The starting design was an 88-residue, three-helix minibinder modelled against a repressor protein from an unclassified Caudoviricetes phage. Every structure and outcome described here was computed by a prediction model, and none was measured in a laboratory.

Target sequence: MDIVLERILSLIPKGPDGKYVHGAKTKFAKKIGYNDGAIVAMWENGSSISYNKKLYQIAEEYNVSVEWLQGKTKDKSIKETPDPKIEGVDDKIAQFIRSASADELTEISRYIEYLKSKRNNA

Starting binder sequence: SSMSRRARRELRRSLRIIRRIIRNGVEGIENDELQQLAEAALTYADRVEEGLDRGEDDTPEFRRNVRRLRRSFARFLRALIRLLRASQ

The predicted pose of the binder on its target:
Amino acid sequence: MDIVLERILSLIPKGPDGKYVHGAKTKFAKKIGYNDGAIVAMWENGSSISYNKKLYQIAEEYNVSVEWLQGKTKDKSIKETPDPKIEGVDDKIAQFIRSASADELTEISRYIEYLKSKRNNA
Amino acid sequence: SSMSRRARRELRRSLRIIRRIIRNGVEGIENDELQQLAEAALTYADRVEEGLDRGEDDTPEFRRNVRRLRRSFARFLRALIRLLRASQ
């Protein structure tokens, strides 16, 4: 079993007998967009690797770092510190997070469209 | 004054714009991190809107989903802008 799957499965509650708590696999699977817990069994038996497409959602749901899920660090903790700086935009992004105003979001939308248009004009 | 009702309407409008930013932002970009951040942010936008529709905007679960939306959308924006600038 790879380290990514080991760390994901460690987030699913187990009882004193070492078996998953009743309904815990289903609850886990539903939080990340599946209809039932069958997908967890498919991960365990190797018939699905779909967990590799869910790392950011698992990280948010269970308050862990994506880097820990990926096996890149021993530190399980989600980082509360600032994301990497983006020149000329960081203050506006932080303001959007605090205010979530439609006008400010519209401005960011126009900026992204501008950046996409420049990317296409290579 | 009915500040909470006005705040709910503003949030619904913001959710619509957030979804548009995400869908337009990922269009034509093949990047696994960006795609996963988009999916997470859209999931939490849906949950926030469902909470508004059900009148559950004063619950701990609603507040958790708002926080998750804000964090995932901010990470999405930063990842997207970084990718777009690096291709300049």

Binder helix 2 lay along the target's N52 to E61 stretch, with binder Q36 hydrogen bonding to the backbone and charged neighbours pairing with target K53, K54 and E61. Helices 1 and 3 covered a largely nonpolar target surface that included I93, I97, L105, I108, I112 and L115. Helix 3 also reached target E60 and E61 through arginines. Each trial applied several replacements to the current lead, initially this design, so outcomes belonged to whole sets.

## Trial 1

E10->L/I17->E/E33->I/T43->I was predicted to weaken binding. On helix 1, I17 had rested against target A102 and L105, whereas glutamate kept only L105 and brought a charge to a nonpolar patch. On helix 2, I33 still touched target Y56 but could not hydrogen bond to it. Binder positions 10 and 43 made little contact before or after.

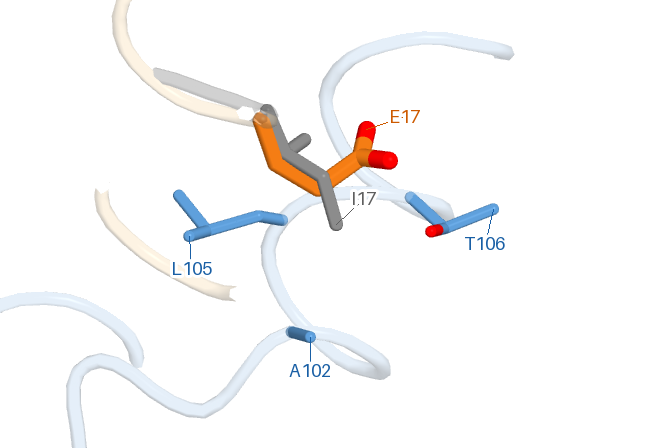
I17->E beside target A102, L105 and T106, with the old side chain gray, the new one orange and target residues blue. Here and below, any dashes link polar atoms that lie close in one sampled model; the discussion ignores those that don't recur across predictions.

## Trial 2

E10->D/Q36->M/L37->F/R75->A was expected to hurt badly. The amide of binder Q36 had hydrogen bonded to the backbone of target N52, L55 and Y56; methionine could only lean against L55 and Y56. Binder F37 stayed on target Y56, but the salt bridge from binder D32 to target K53 disappeared. Losing these polar anchors probably outweighed the packing gained nearby.

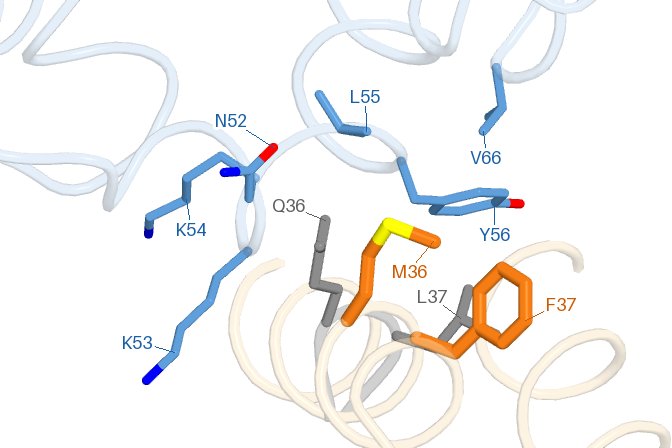
Q36->M/L37->F with target N52, K53, L55 and Y56.

## Trial 3

R70->M/I81->E/R85->F/S87->E, all on helix 3, was inferior by the score. Binder I81 had nestled against target I86, Y111 and L115; glutamate traded that for contact with V89 and a hydrogen bond to Y111. The other replacements gave up hydrogen bonds to target I97, E87, Y111 and R119. Placing a carboxylate among nonpolar groups may have added to the cost.

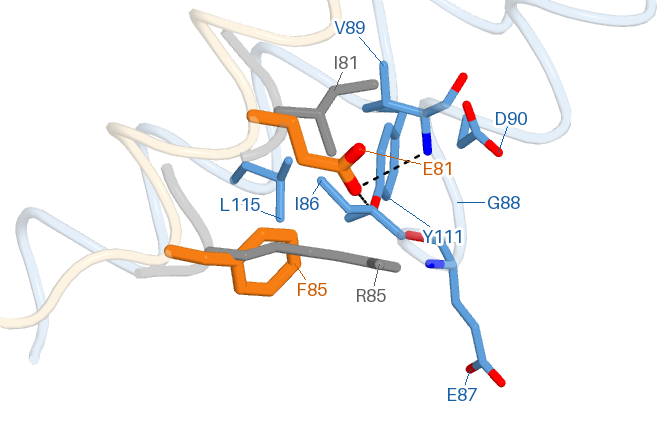
I81->E/R85->F with target I86, V89, Y111 and L115.

## Trial 4

G25->Y/Q36->H/L37->W/S72->R was predicted to be severely damaging. Binder Y25 reached target I112, E113 and K116, and binder R72 paired with target E60. However, histidine reproduced none of binder Q36's hydrogen bonds, and binder N24 and E27 lost their backbone bonds to target K116. New contacts evidently did not make up for the established ones.

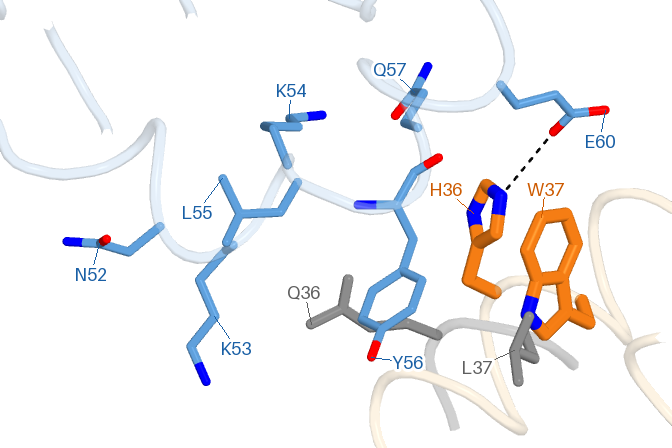
Q36->H/L37->W with target N52, L55, Y56 and Q57.

## Trial 5

I21->L/E27->Y/Y44->R/R47->D was predicted to weaken binding greatly. Binder L21 touched target I108 in place of L105. On helix 2, D47 lost arginine's links to target K31 and E61, and probably faced repulsion from the latter. Binder R44 formed a salt bridge with target E60 while binder R71 lost its own, suggesting that the arginines competed.

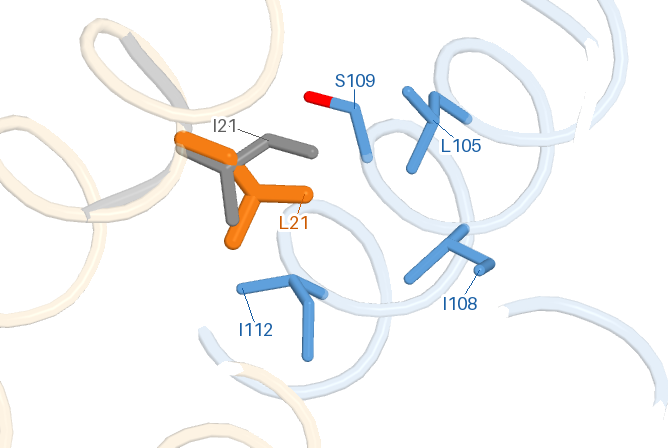
I21->L with target L105, I108 and S109, the old binder laid onto the new pose.

## Trial 6

L37->I/E39->R/Y44->V/R70->K was expected to hurt. Reversing the charge at binder position 39 removed the salt bridge to target K54, although arginine found the K53 backbone. The small binder V44 reached target E60 but not E61. Binder K70 still lay against target I97 without arginine's hydrogen bond to its backbone, so conserving charge did not conserve the interaction.

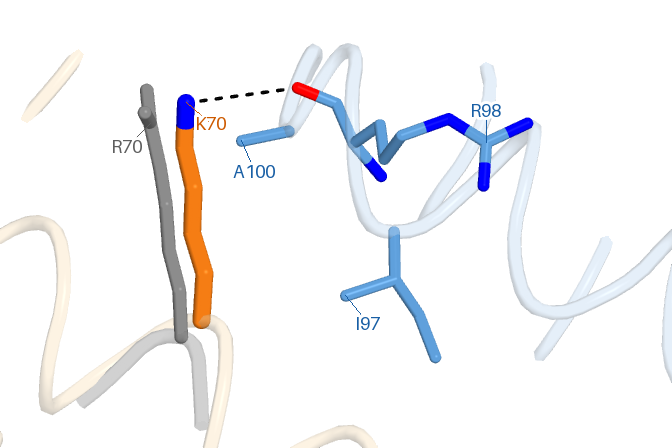
R70->K with target I97, R98 and A100.

## Trial 7

Y44->H/R47->A/F73->Y/S87->F was far inferior by the score, and the model could not place the binder with confidence. The original residues had engaged target K31, E60, E61, L105 and R119, spanning much of the interface. Without a reliable structure, the outcome could not be traced to particular contacts.

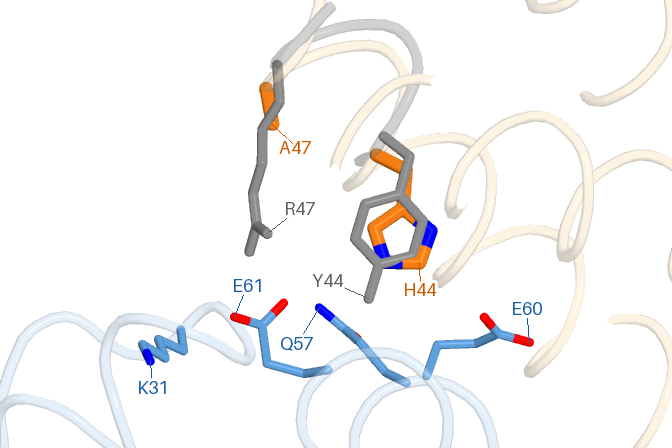
Y44->H/R47->A with target K31, E60 and E61.

## Trial 8

S14->T/R68->K/R70->D/R85->K was predicted to be damaging. Binder T14 exchanged a hydrogen bond to target A100 for packing on L105. Binder K68 moved from target E61 to E60 and N63, and binder D70 left target I97 to pair with R98. Binder K85 touched target L115 but lost arginine's bonds to E87 and Y111, perhaps because lysine offers fewer hydrogen-bond donors.

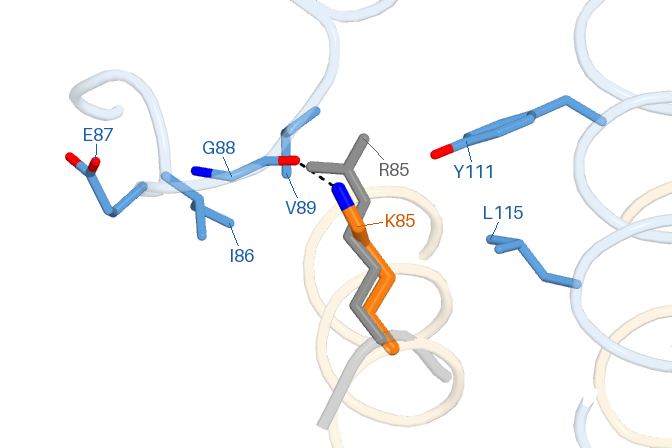
R85->K with target I86, E87, Y111 and L115.

## Trial 9

R13->E/E33->L/R68->K/R71->G was expected to hurt substantially. Binder E13 lost touch with target A102, and binder K68 again left target E61. Glycine at 71 removed both packing and a salt bridge with target E60, and may have loosened helix 3. Binder R64 took up target E61, apparently without compensating.

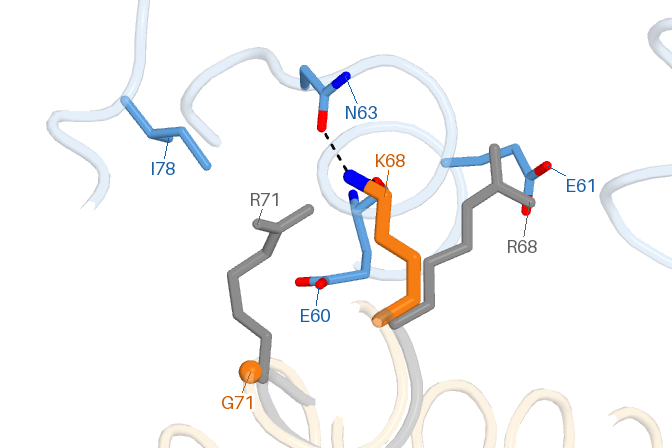
R68->K/R71->G with target E60, E61 and N63.

## Trial 10

With A40->S/Y44->G/L77->Y/R85->K, predicted binding weakened sharply. Binder Y77 extended leucine's contact with target I108 to I93 and I112, and binder K85 this time kept the bonds to target E87 and Y111. Binder G44, however, left nothing to cover target E60 and E61. That missing ring was a plausible cause, though crowding at position 77 remained possible.

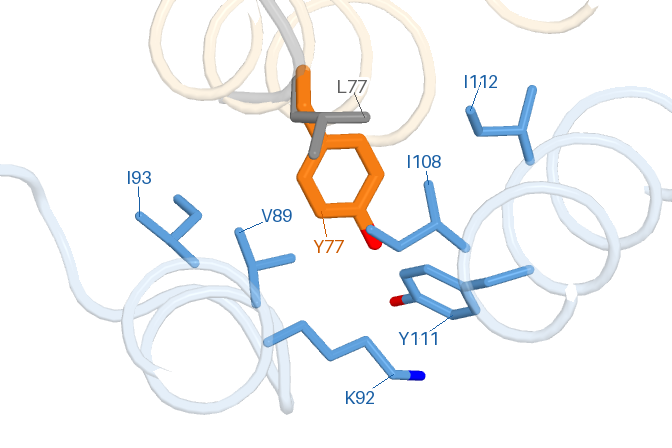
L77->Y with target I93, I108 and I112.

## Trial 11

E39->N/S72->N/L84->Y/Q88->E was inferior by the score. Neutral N39 on helix 2 lost the salt bridge to target K54. At the binder's C-terminal end, Y84 added contact with target R119 and E88 paired with target K118, while binder I21 slipped off target L105. These mixed changes offered no clear explanation.

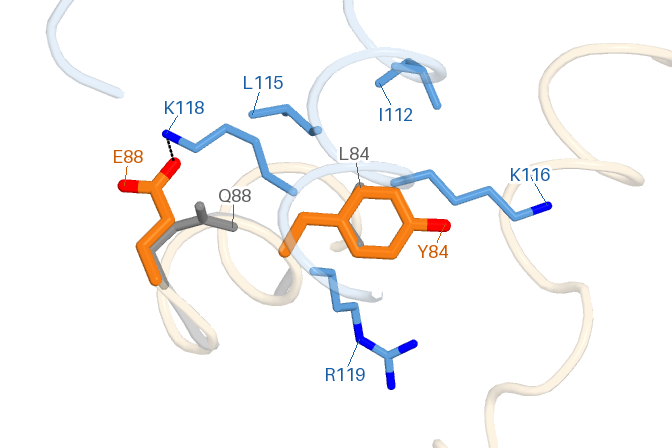
L84->Y/Q88->E with target L115, K116, K118 and R119.

## Trial 12

Q36->V/L37->F/R47->Y/R75->G was predicted to be highly damaging. Binder V36 touched target Y56 but had no polar group to offer the backbone. Binder Y47 hydrogen bonded around target K31 yet could not replace the salt bridge to E61. Binder D32 and E33 also lost their polar links, again suggesting that helix 2 needed more than packing.

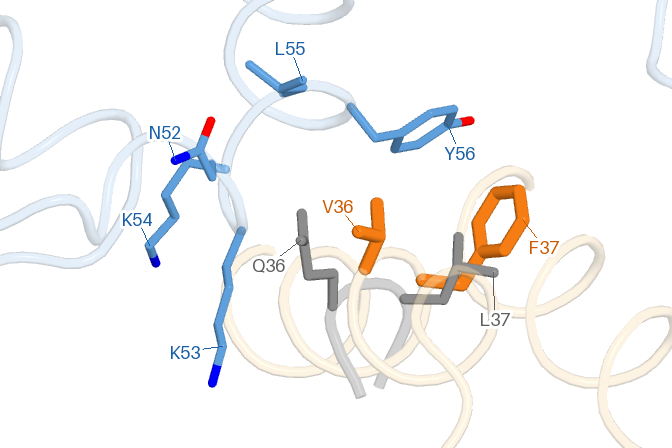
Q36->V/L37->F with target N52, K53, L55 and Y56.

## Trial 13

Y44->F/S72->T/A74->G/A79->L was predicted to strengthen binding. Binder F44 still covered target E60 and E61, so tyrosine's hydroxyl appeared dispensable. Binder T72 gained packing on target E60, G74 only grazed target I97, and L79 made no lasting contact. The unchanged binder R75 now reached target Y56, E67 and D83, which may have supplied the benefit. All four replacements were carried into the current lead.

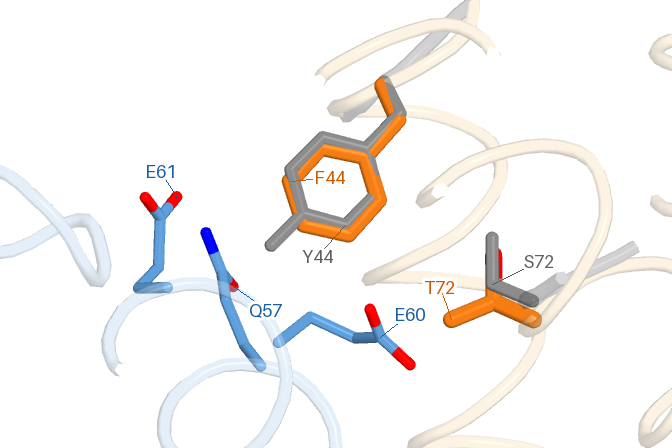
Y44->F/S72->T with target Q57, E60 and E61.

## Trial 14

S14->A/D32->I/L37->P/R70->H was expected to hurt considerably. Binder A14 lacked the hydroxyl that had bonded to the backbone of target A100 and A102, and binder I32 could not pair with target K53. Binder H70 kept the hydrogen bond to target I97 but not the packing. Proline at 37 still touched target Y56, though it probably strained helix 2.

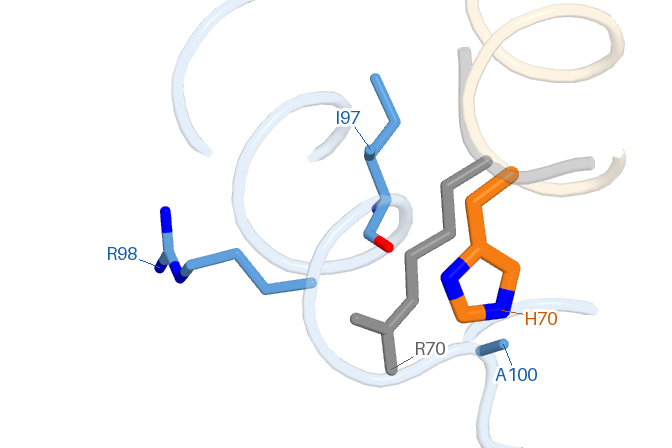
R70->H with target I97, R98 and A100.

## Trial 15

I21->Y/R75->V/L84->D/R85->K was far inferior by the score. The binder shifted, with Y21 touching target I112 and K116 instead of S109. Binder V75 lost arginine's salt bridges to target E67 and D83, and binder K85 lost the bond to target Y111. Binder D84 paired with target R119 but abandoned L115 and K116, likely a poor exchange for leucine's nonpolar cover.

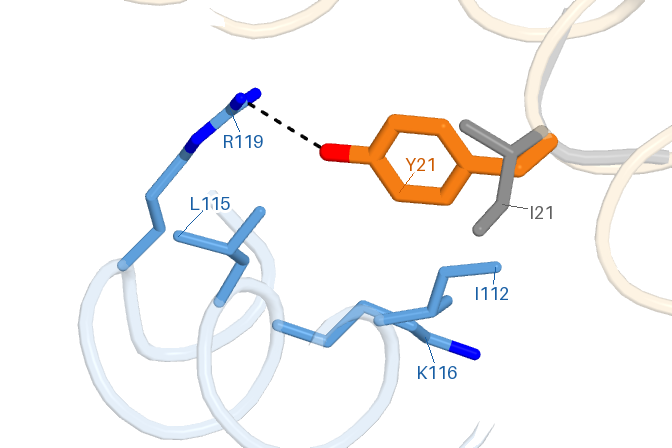
I21->Y with target I112 and K116, the old binder laid onto the new pose.

## Trial 16

E10->K/I21->F/R78->N/L80->M was predicted to weaken binding. Binder K10 lost a hydrogen bond to target A102, while F21 spread onto target I108 and I112 and M80 stayed on I112. Binder R78 had lain against target I86 and I93 and paired with D90. Asparagine only brushed this area, possibly being too polar for its nonpolar side chains.

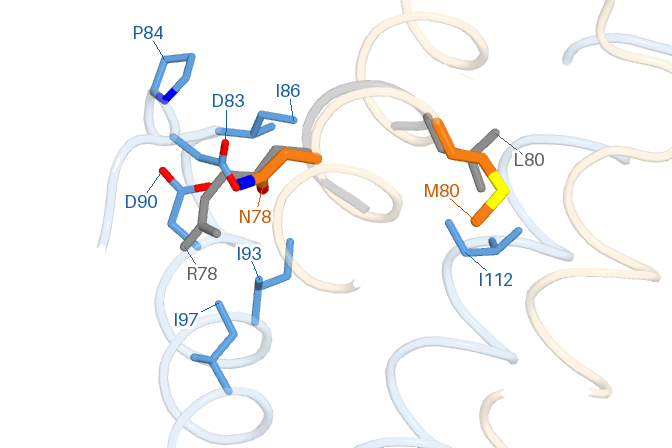
R78->N/L80->M with target I86, D90, I93 and I112.

## Trial 17

S14->N/I17->L/R71->W/R75->M was predicted to be very damaging. On helix 1, N14 still hydrogen bonded to the target backbone and L17 kept target A102 and L105. On helix 3, the uncharged replacements erased salt bridges to target E60, E80, E67 and D83, and the binder changed position. This acidic region seemed to need positive partners.

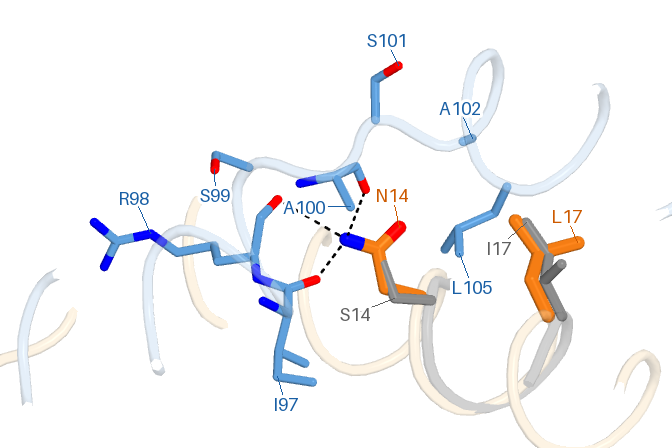
S14->N/I17->L with target I97, A100, A102 and L105.

## Trial 18

E33->A/F73->L/L77->V/R78->A was predicted to be advantageous. Binder A33 still touched target Y56 without a hydrogen bond. Binder L73 and V77 both settled on target I97, leaving L105, I93 and I108. Binder A78 gave up the salt bridge to target D90 and rested against V89 and I93. Smaller nonpolar side chains may have let helix 3 seat more closely. All four joined the current lead.

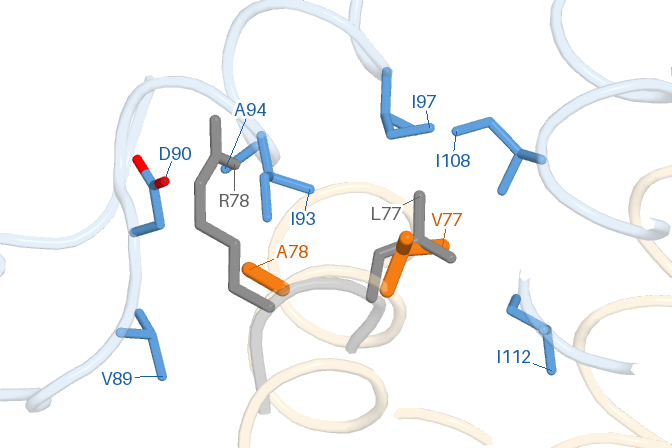
R78->A/L77->V with target V89, D90, I93 and I97.

## Trial 19

Q36->K/T72->Y/R75->Y/V77->L was expected to hurt greatly. Binder K36 lost glutamine's backbone hydrogen bonds and put a positive charge beside target K53. The binder's tyrosines made broad contacts, including hydrogen bonds to target E60 and D91, but arginine's salt bridges to E67 and E87 vanished. Binder L77 regained target I108. Extra bulk apparently could not replace the lost polar pairings.

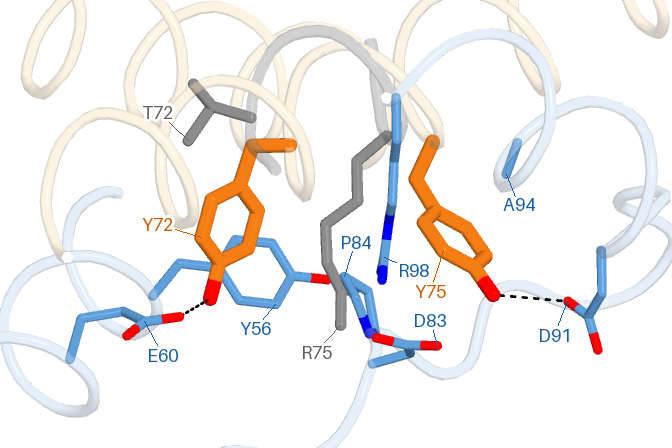
R75->Y/T72->Y with target Y56, E60, P84 and D91.

## What the predictions favored

The best design came from trial 18 and carried E33->A/Y44->F/S72->T/F73->L/A74->G/L77->V/R78->A/A79->L. It was far superior to the start by the score, with a confidently predicted interface.

Final binder sequence: SSMSRRARRELRRSLRIIRRIIRNGVEGIENDALQQLAEAALTFADRVEEGLDRGEDDTPEFRRNVRRLRRTLGRFVALLIRLLRASQ

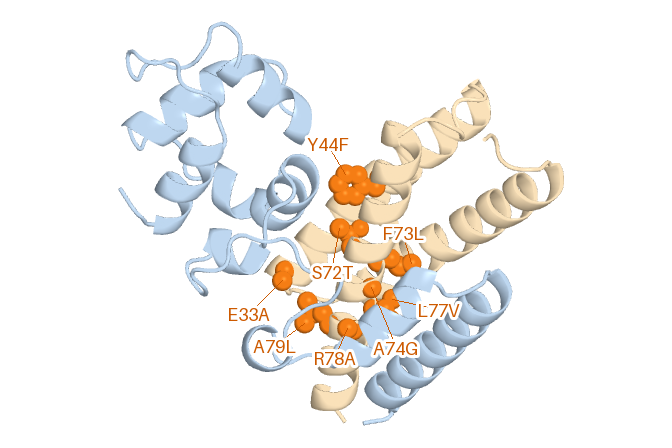
The whole final complex, with the target pale blue, the binder pale orange and side chains that differ from the start as orange spheres.

No replacement was tested alone, so these preferences are inferences. On helix 2, the predictions favored glutamine at 36 to hydrogen bond with the target backbone around N52 to Y56, acidic residues at 32 and 39 facing target K53 and K54, and phenylalanine at 44 over target E60. They favored arginines at binder 47, 68, 71 and 75 for the acidic region around target E60, E61 and E67, and at binder 70 and 85 for hydrogen bonds to the target's I97 backbone and Y111.

Against the nonpolar target surface from V89 to L115, they favored aliphatic side chains: isoleucine at binder 17, 21 and 81, leucine at 73, 80 and 84, and compact valine and alanine at 77 and 78. They disfavored sets that put acids on that surface, removed the ring at 44, or replaced Q36 or those arginines, even when bulkier residues added contacts elsewhere.